# Reshaping a nanobody against a PTS lactose/cellobiose transporter subunit

Our target is PTS lactose/cellobiose transporter subunit IIA, from Holdemania filiformis: MNEFESFIINVIAYSGESKKFSVQALAAAKRGEFAEAENWLKKSHDSLKTANTNSFELMQKEVGSESFKVSLLMVHALDHLSSAEEKMESTEELIELLKIIDQKWKGEKNNA

Our starting nanobody is: EVQLVESGGGLVQAGGSLRLSCVASGIDISGLLMAWYRQPPGNERDWVATIWLEIISYADSVKGRFTVSRDNAKNTLYLQMNSLEPEDTATYYCWDPENFIWGQGTLVTVSS

The site is mostly helical. The target offers its N-terminal M1 and N2, a helix face running from E5 through I9, I12 and A13 to K20, and another stretch bearing L72, L73, H76 and H80.

Every structure and outcome here is a computational prediction, and nothing comes from an assay. Numbering is sequential along each chain, rather than by an antibody scheme. Each swap changes the nanobody, and each design is compared with the running best.

## P97V/F100L

We begin in CDR3. P97 rests on target I12 and A13, while F100 touches target A13 and E17 and hydrogen-bonds to K20 through its backbone.

With valine and leucine in their places, predicted affinity rises sharply, and this becomes the running best. V97 keeps proline's partners, and L100 lies against target A13, E17 and K20 without the backbone bond. These aliphatic side chains may fit the helix better, though we can't credit either alone.

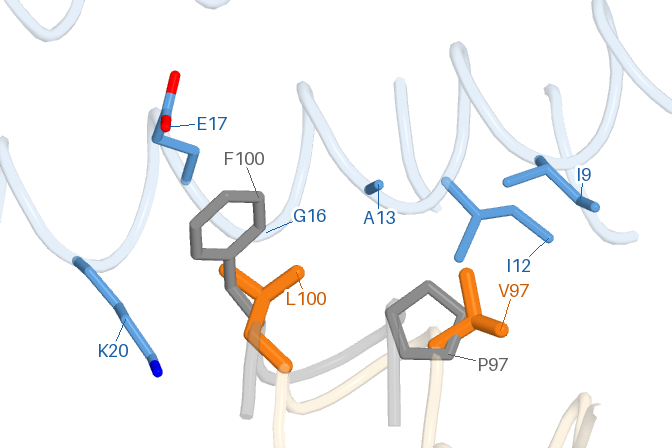
P97V/F100L beside target I9, I12, A13, G16, E17 and K20, with old side chains gray, new ones orange and target residues blue. The close-ups each come from a single predicted structure, whose polar contacts are dashed; the text follows the consensus of the predictions, so the two can differ.

## S57N/V97P

Now asparagine replaces S57, which hydrogen-bonds to target E5, and proline replaces V97 over target I12 and A13. Computed binding goes far down. Both positions keep their partners, so the contacts don't explain the loss.

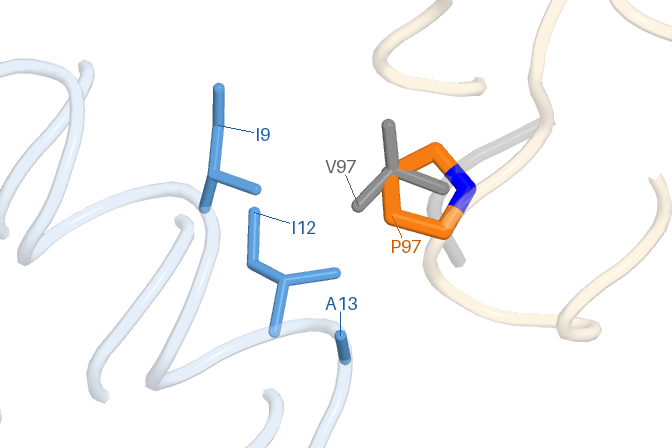
V97P beside target I9, I12 and A13.

## A59H

A59, in CDR2, has no consistent partner on the target. What does histidine do here? Predicted affinity stays about level, and we keep alanine. H59 only grazes target M1, probably too lightly to matter.

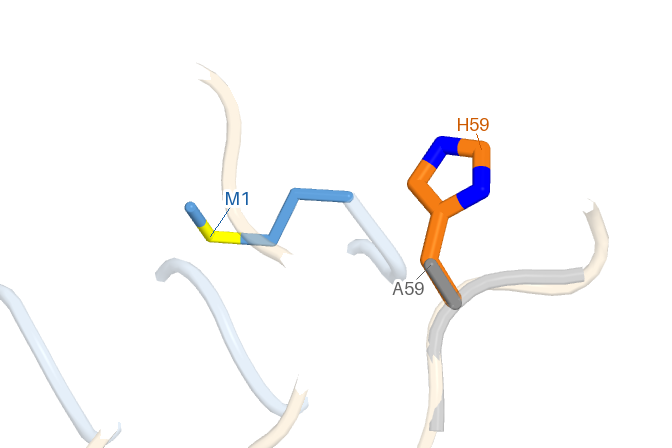
A59H beside target M1.

## V97I/L100F

Next we enlarge both V97, over target I12 and A13, and L100, over target A13, E17 and K20. The modelled interaction gets weaker.

I97 also reaches target I9, and F100 recovers its backbone bond, but binder S57 loses its bond to target E5 and binder I55 leaves target L73. Extra bulk in CDR3 may shift the nanobody at CDR2's expense.

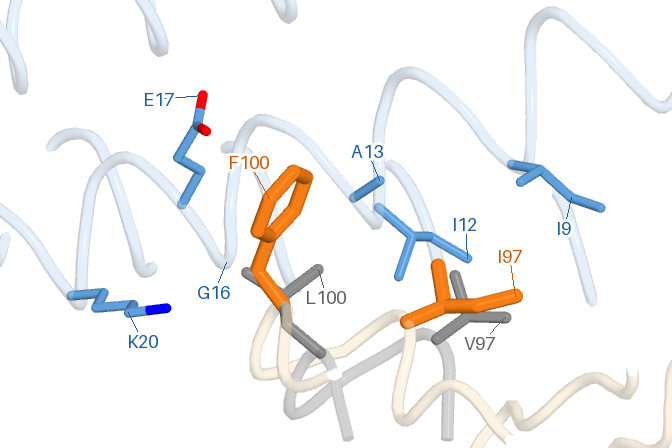
V97I/L100F beside target I9, I12, A13, G16, E17 and K20.

## W52L

In CDR2, W52 lies across target L72, L73 and H76 and hydrogen-bonds to that histidine. Swapping in leucine is predicted to destabilize the complex severely, and no reliable binding arrangement emerges. Leucine is hydrophobic too, so the likely losses are the broad ring and its hydrogen-bond donor.

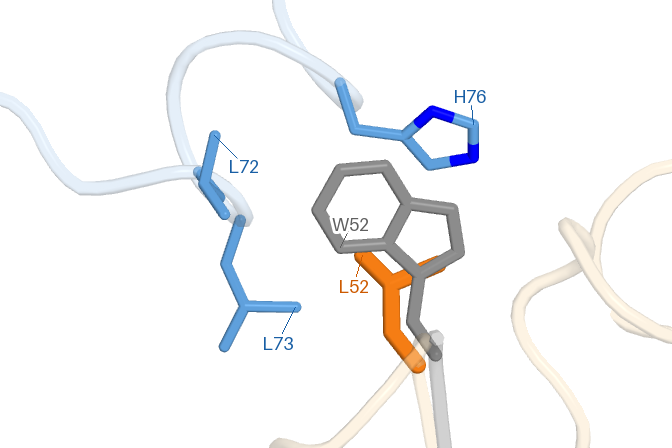
W52L beside target L72, L73 and H76.

## L100D

Suppose aspartate replaces L100, which touches target A13, E17 and K20. Predicted affinity falls steeply, and the nanobody's placement becomes uncertain. You might expect attraction to the lysine, but lost nonpolar contact and repulsion from the glutamate plausibly outweigh it.

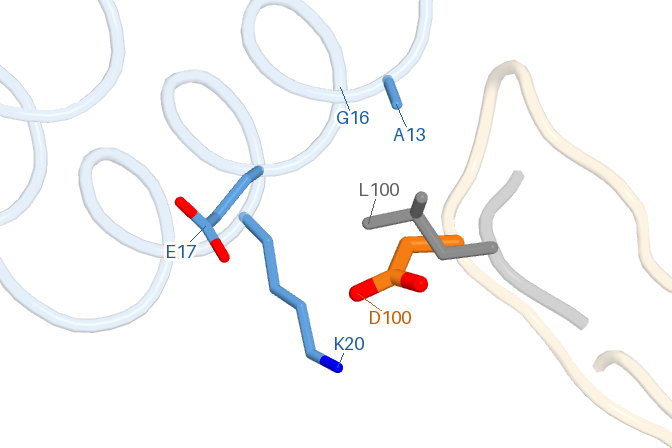
L100D beside target A13, G16, E17 and K20.

## E98Y/L100T

E98 touches target I12 and hydrogen-bonds to target H76 and H80. We make it tyrosine, and put threonine in L100's place along target A13, E17 and K20. Computed binding goes down.

Y98 spreads over target I12, S15, G16, K19 and H80, and T100 hydrogen-bonds to target K20. The bonds to the histidines are gone, however, and wider contact apparently can't replace what glutamate and leucine supply together.

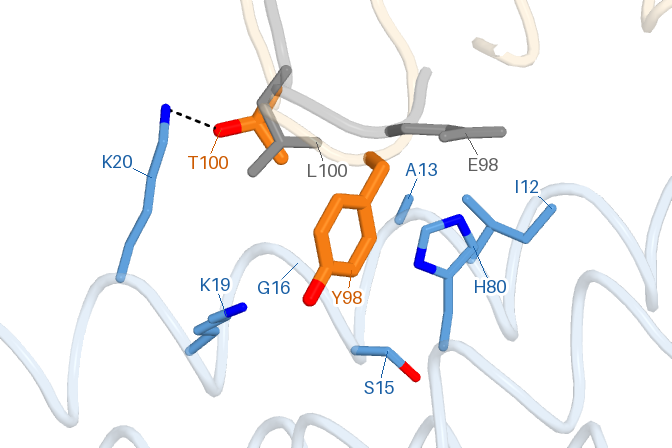
E98Y/L100T beside target I12, A13, S15, G16, K19, K20 and H80.

## T50S

T50 only brushes target E5 and I9. Trim it to serine, and the modelled interaction is essentially unchanged, so threonine stays. S50 does hydrogen-bond to target E5, but that may merely replace bonds both groups make with water.

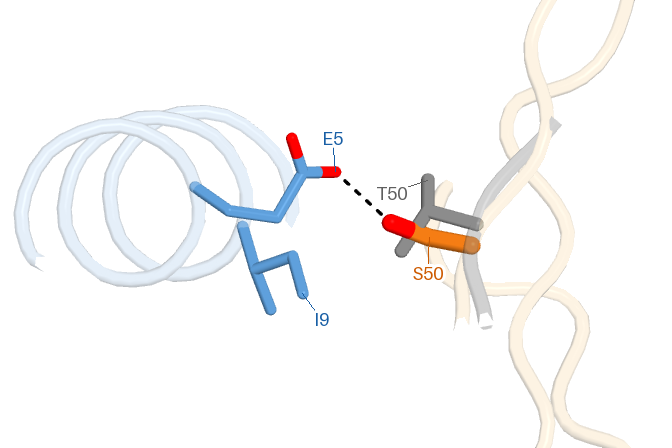
T50S beside target E5 and I9.

## W52S

We return to W52, over target L72, L73 and H76, this time with serine. Predicted affinity decreases greatly, leaving no trustworthy pose. Serine can hydrogen-bond, but is presumably much too short to cover this patch.

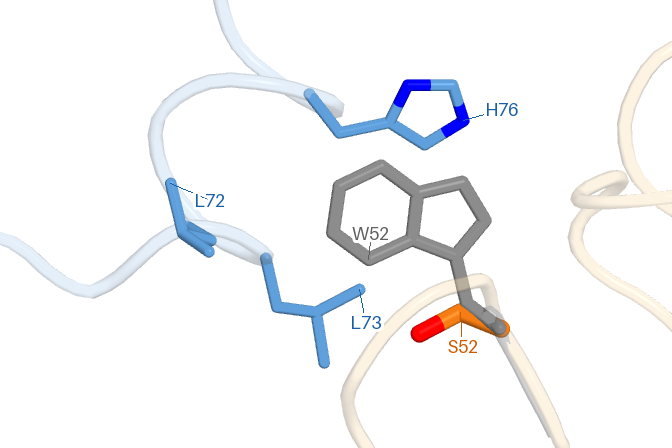
W52S laid onto the earlier design's pose, beside target L72, L73 and H76.

## W95M

W95, in CDR3, covers target I9 and A13. With methionine there, the modelled interaction gets much weaker, and the contacts can't be read with confidence. A flexible chain may be a poor substitute for a rigid ring, whether against the helix or in supporting the loop.

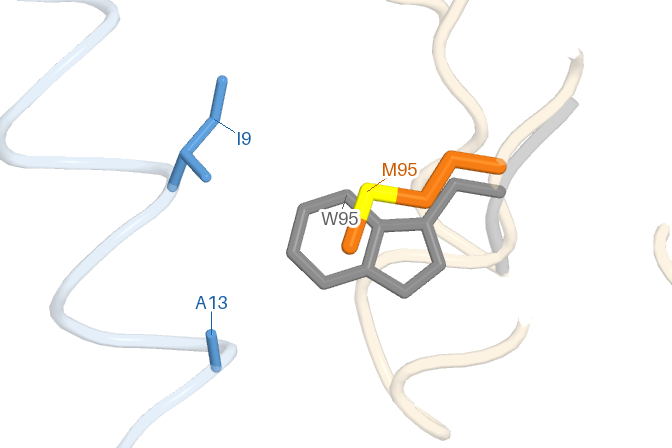
W95M beside target I9 and A13.

## V97I/L100I

Here isoleucine replaces both V97, on target I12 and A13, and L100, on target A13, E17 and K20. Predicted affinity falls a long way, with no dependable pose to inspect. Added bulk at 97 or branching near the backbone at 100 could spoil a close fit; we can't separate them.

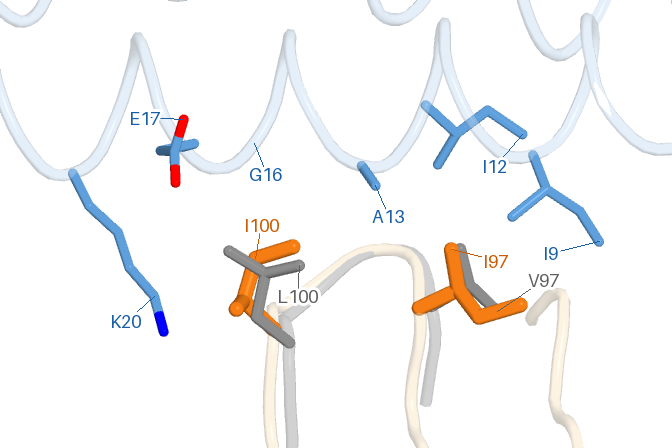
V97I/L100I beside target I9, I12, A13, G16, E17 and K20.

## I55V/S57V

I55 leans on target L73, and S57 hydrogen-bonds to target E5. Making both valine is predicted to destabilize the complex greatly. The geometry is unresolved, but shorter reach at 55 and a missing polar group at 57 could each contribute.

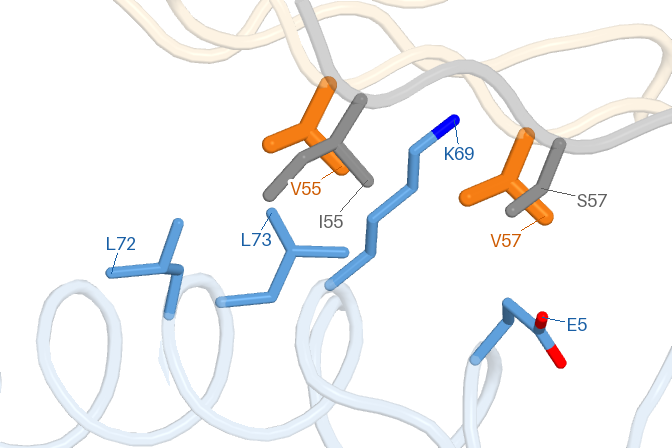
I55V/S57V beside target E5, K69, L72 and L73.

## T50I

Now isoleucine replaces T50, with its faint contact to target E5 and I9. Predicted affinity increases, and the swap joins the running best.

I50 settles against both residues. Binder L33 also gains contact with target H76, and binder I55 with target L72. Since serine's hydrogen bond makes little difference, filling this space with nonpolar surface seems to be what helps.

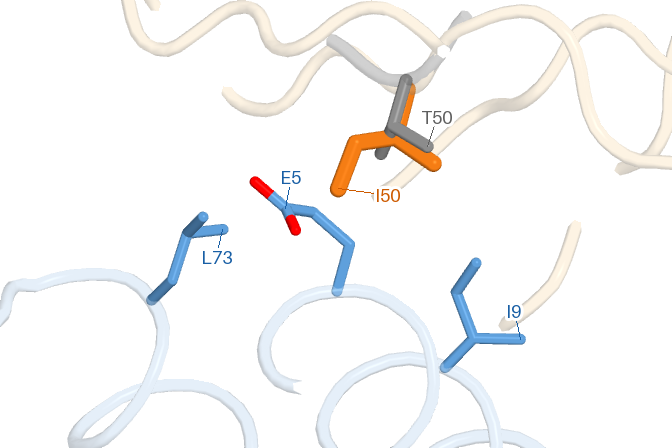
T50I beside target E5, I9 and L73.

## Y58S/E98I

Serine replaces Y58, which skims target N2, and isoleucine replaces E98, the partner of target H76 and H80. Computed binding goes down sharply, and no convincing pose remains. Isoleucine can't hydrogen-bond to those histidines, a plausible cause, although losing the tyrosine may matter too.

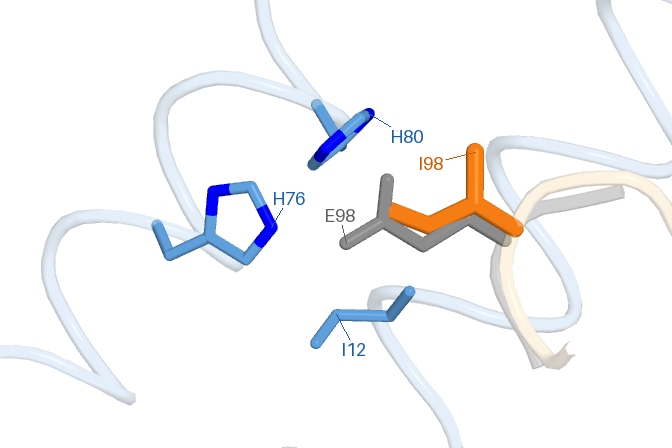
E98I beside target I12, H76 and H80.

## V97T

Consider threonine in place of V97, against target I12 and A13. Predicted affinity decreases. T97 scarcely reaches either residue. The shape is similar but a methyl has become a hydroxyl, which suggests that this patch prefers a nonpolar partner.

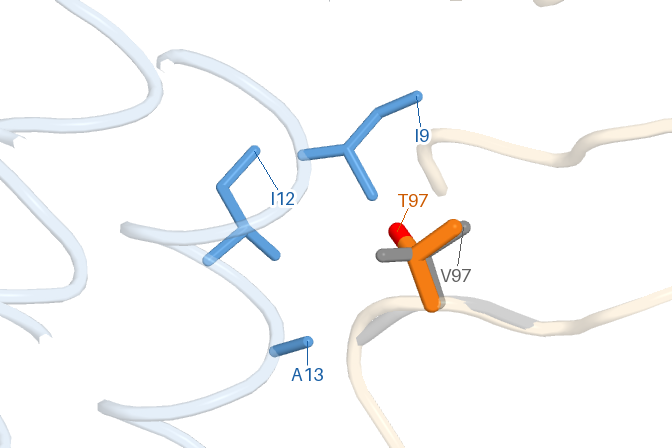
V97T beside target I9, I12 and A13.

## W52Y

What about tyrosine for W52, on target L72, L73 and H76? The modelled interaction gets weaker. Y52 keeps target L73 and the bond to H76, but loses L72. The penalty is milder than with leucine or serine, so a hydrogen-bonding aromatic ring seems useful, and tryptophan's larger one more so.

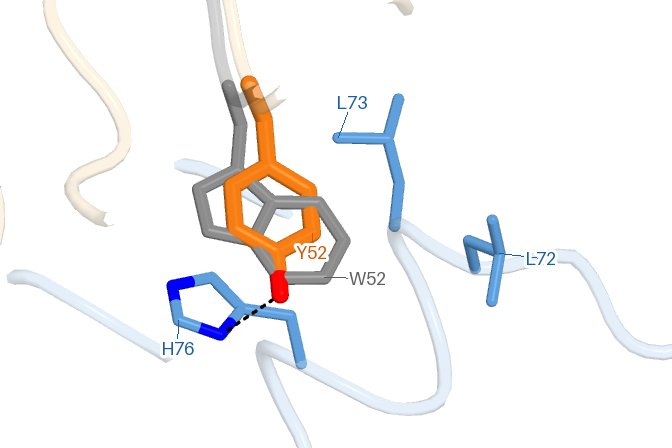
W52Y beside target L72, L73 and H76.

## S57R/A59H

Arginine replaces S57, which hydrogen-bonds to target E5, and histidine replaces A59, now just brushing target N2. The pair is predicted to stabilize the complex, and we carry both forward.

R57 gives up serine's bond but spans target E5 and L73, while H59 stays marginal. In the framework, W47 gains a hydrogen bond to target S6, and D60 to target N2. Arginine's length and positive charge may suit its place beside a glutamate. A59H alone is neutral in an earlier background, which hints at arginine without isolating it.

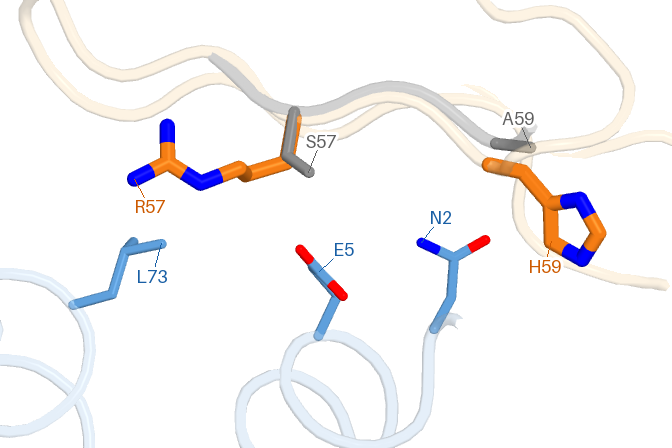
S57R/A59H beside target N2, E5 and L73.

## T50I/S57R/A59H/P97V/F100L

That design is the best overall: EVQLVESGGGLVQAGGSLRLSCVASGIDISGLLMAWYRQPPGNERDWVAIIWLEIIRYHDSVKGRFTVSRDNAKNTLYLQMNSLEPEDTATYYCWDVENLIWGQGTLVTVSS

Its predicted affinity is far above the starting nanobody's, though confidence in the modelled interface is only moderate.

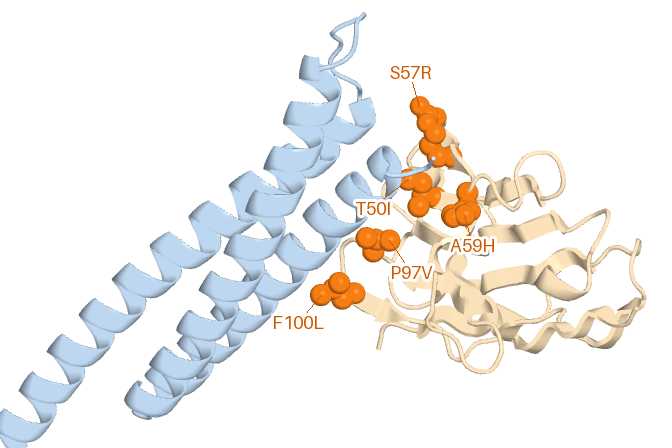
The whole final complex, with the target pale blue, the binder pale orange and side chains that differ from the start as orange spheres.

So what does this target want? The predictions favor tryptophan at binder 52, across target L72, L73 and H76, and at binder 95, over target A13. Along the target's E5-to-K20 helix, they favor closely fitted aliphatic side chains: binder I50, V97 and L100. Polar partners appear useful in particular places, with binder E98 bonding to the target's histidines and binder R57 beside target E5, although that evidence comes from paired swaps.

They disfavor shrinking either tryptophan, putting a hydroxyl at 97 or a negative charge at 100, and the combinations that enlarge 97 or remove E98. Above all, they favor a snug nonpolar fit that keeps the hydrogen bonds to target H76 and H80 intact.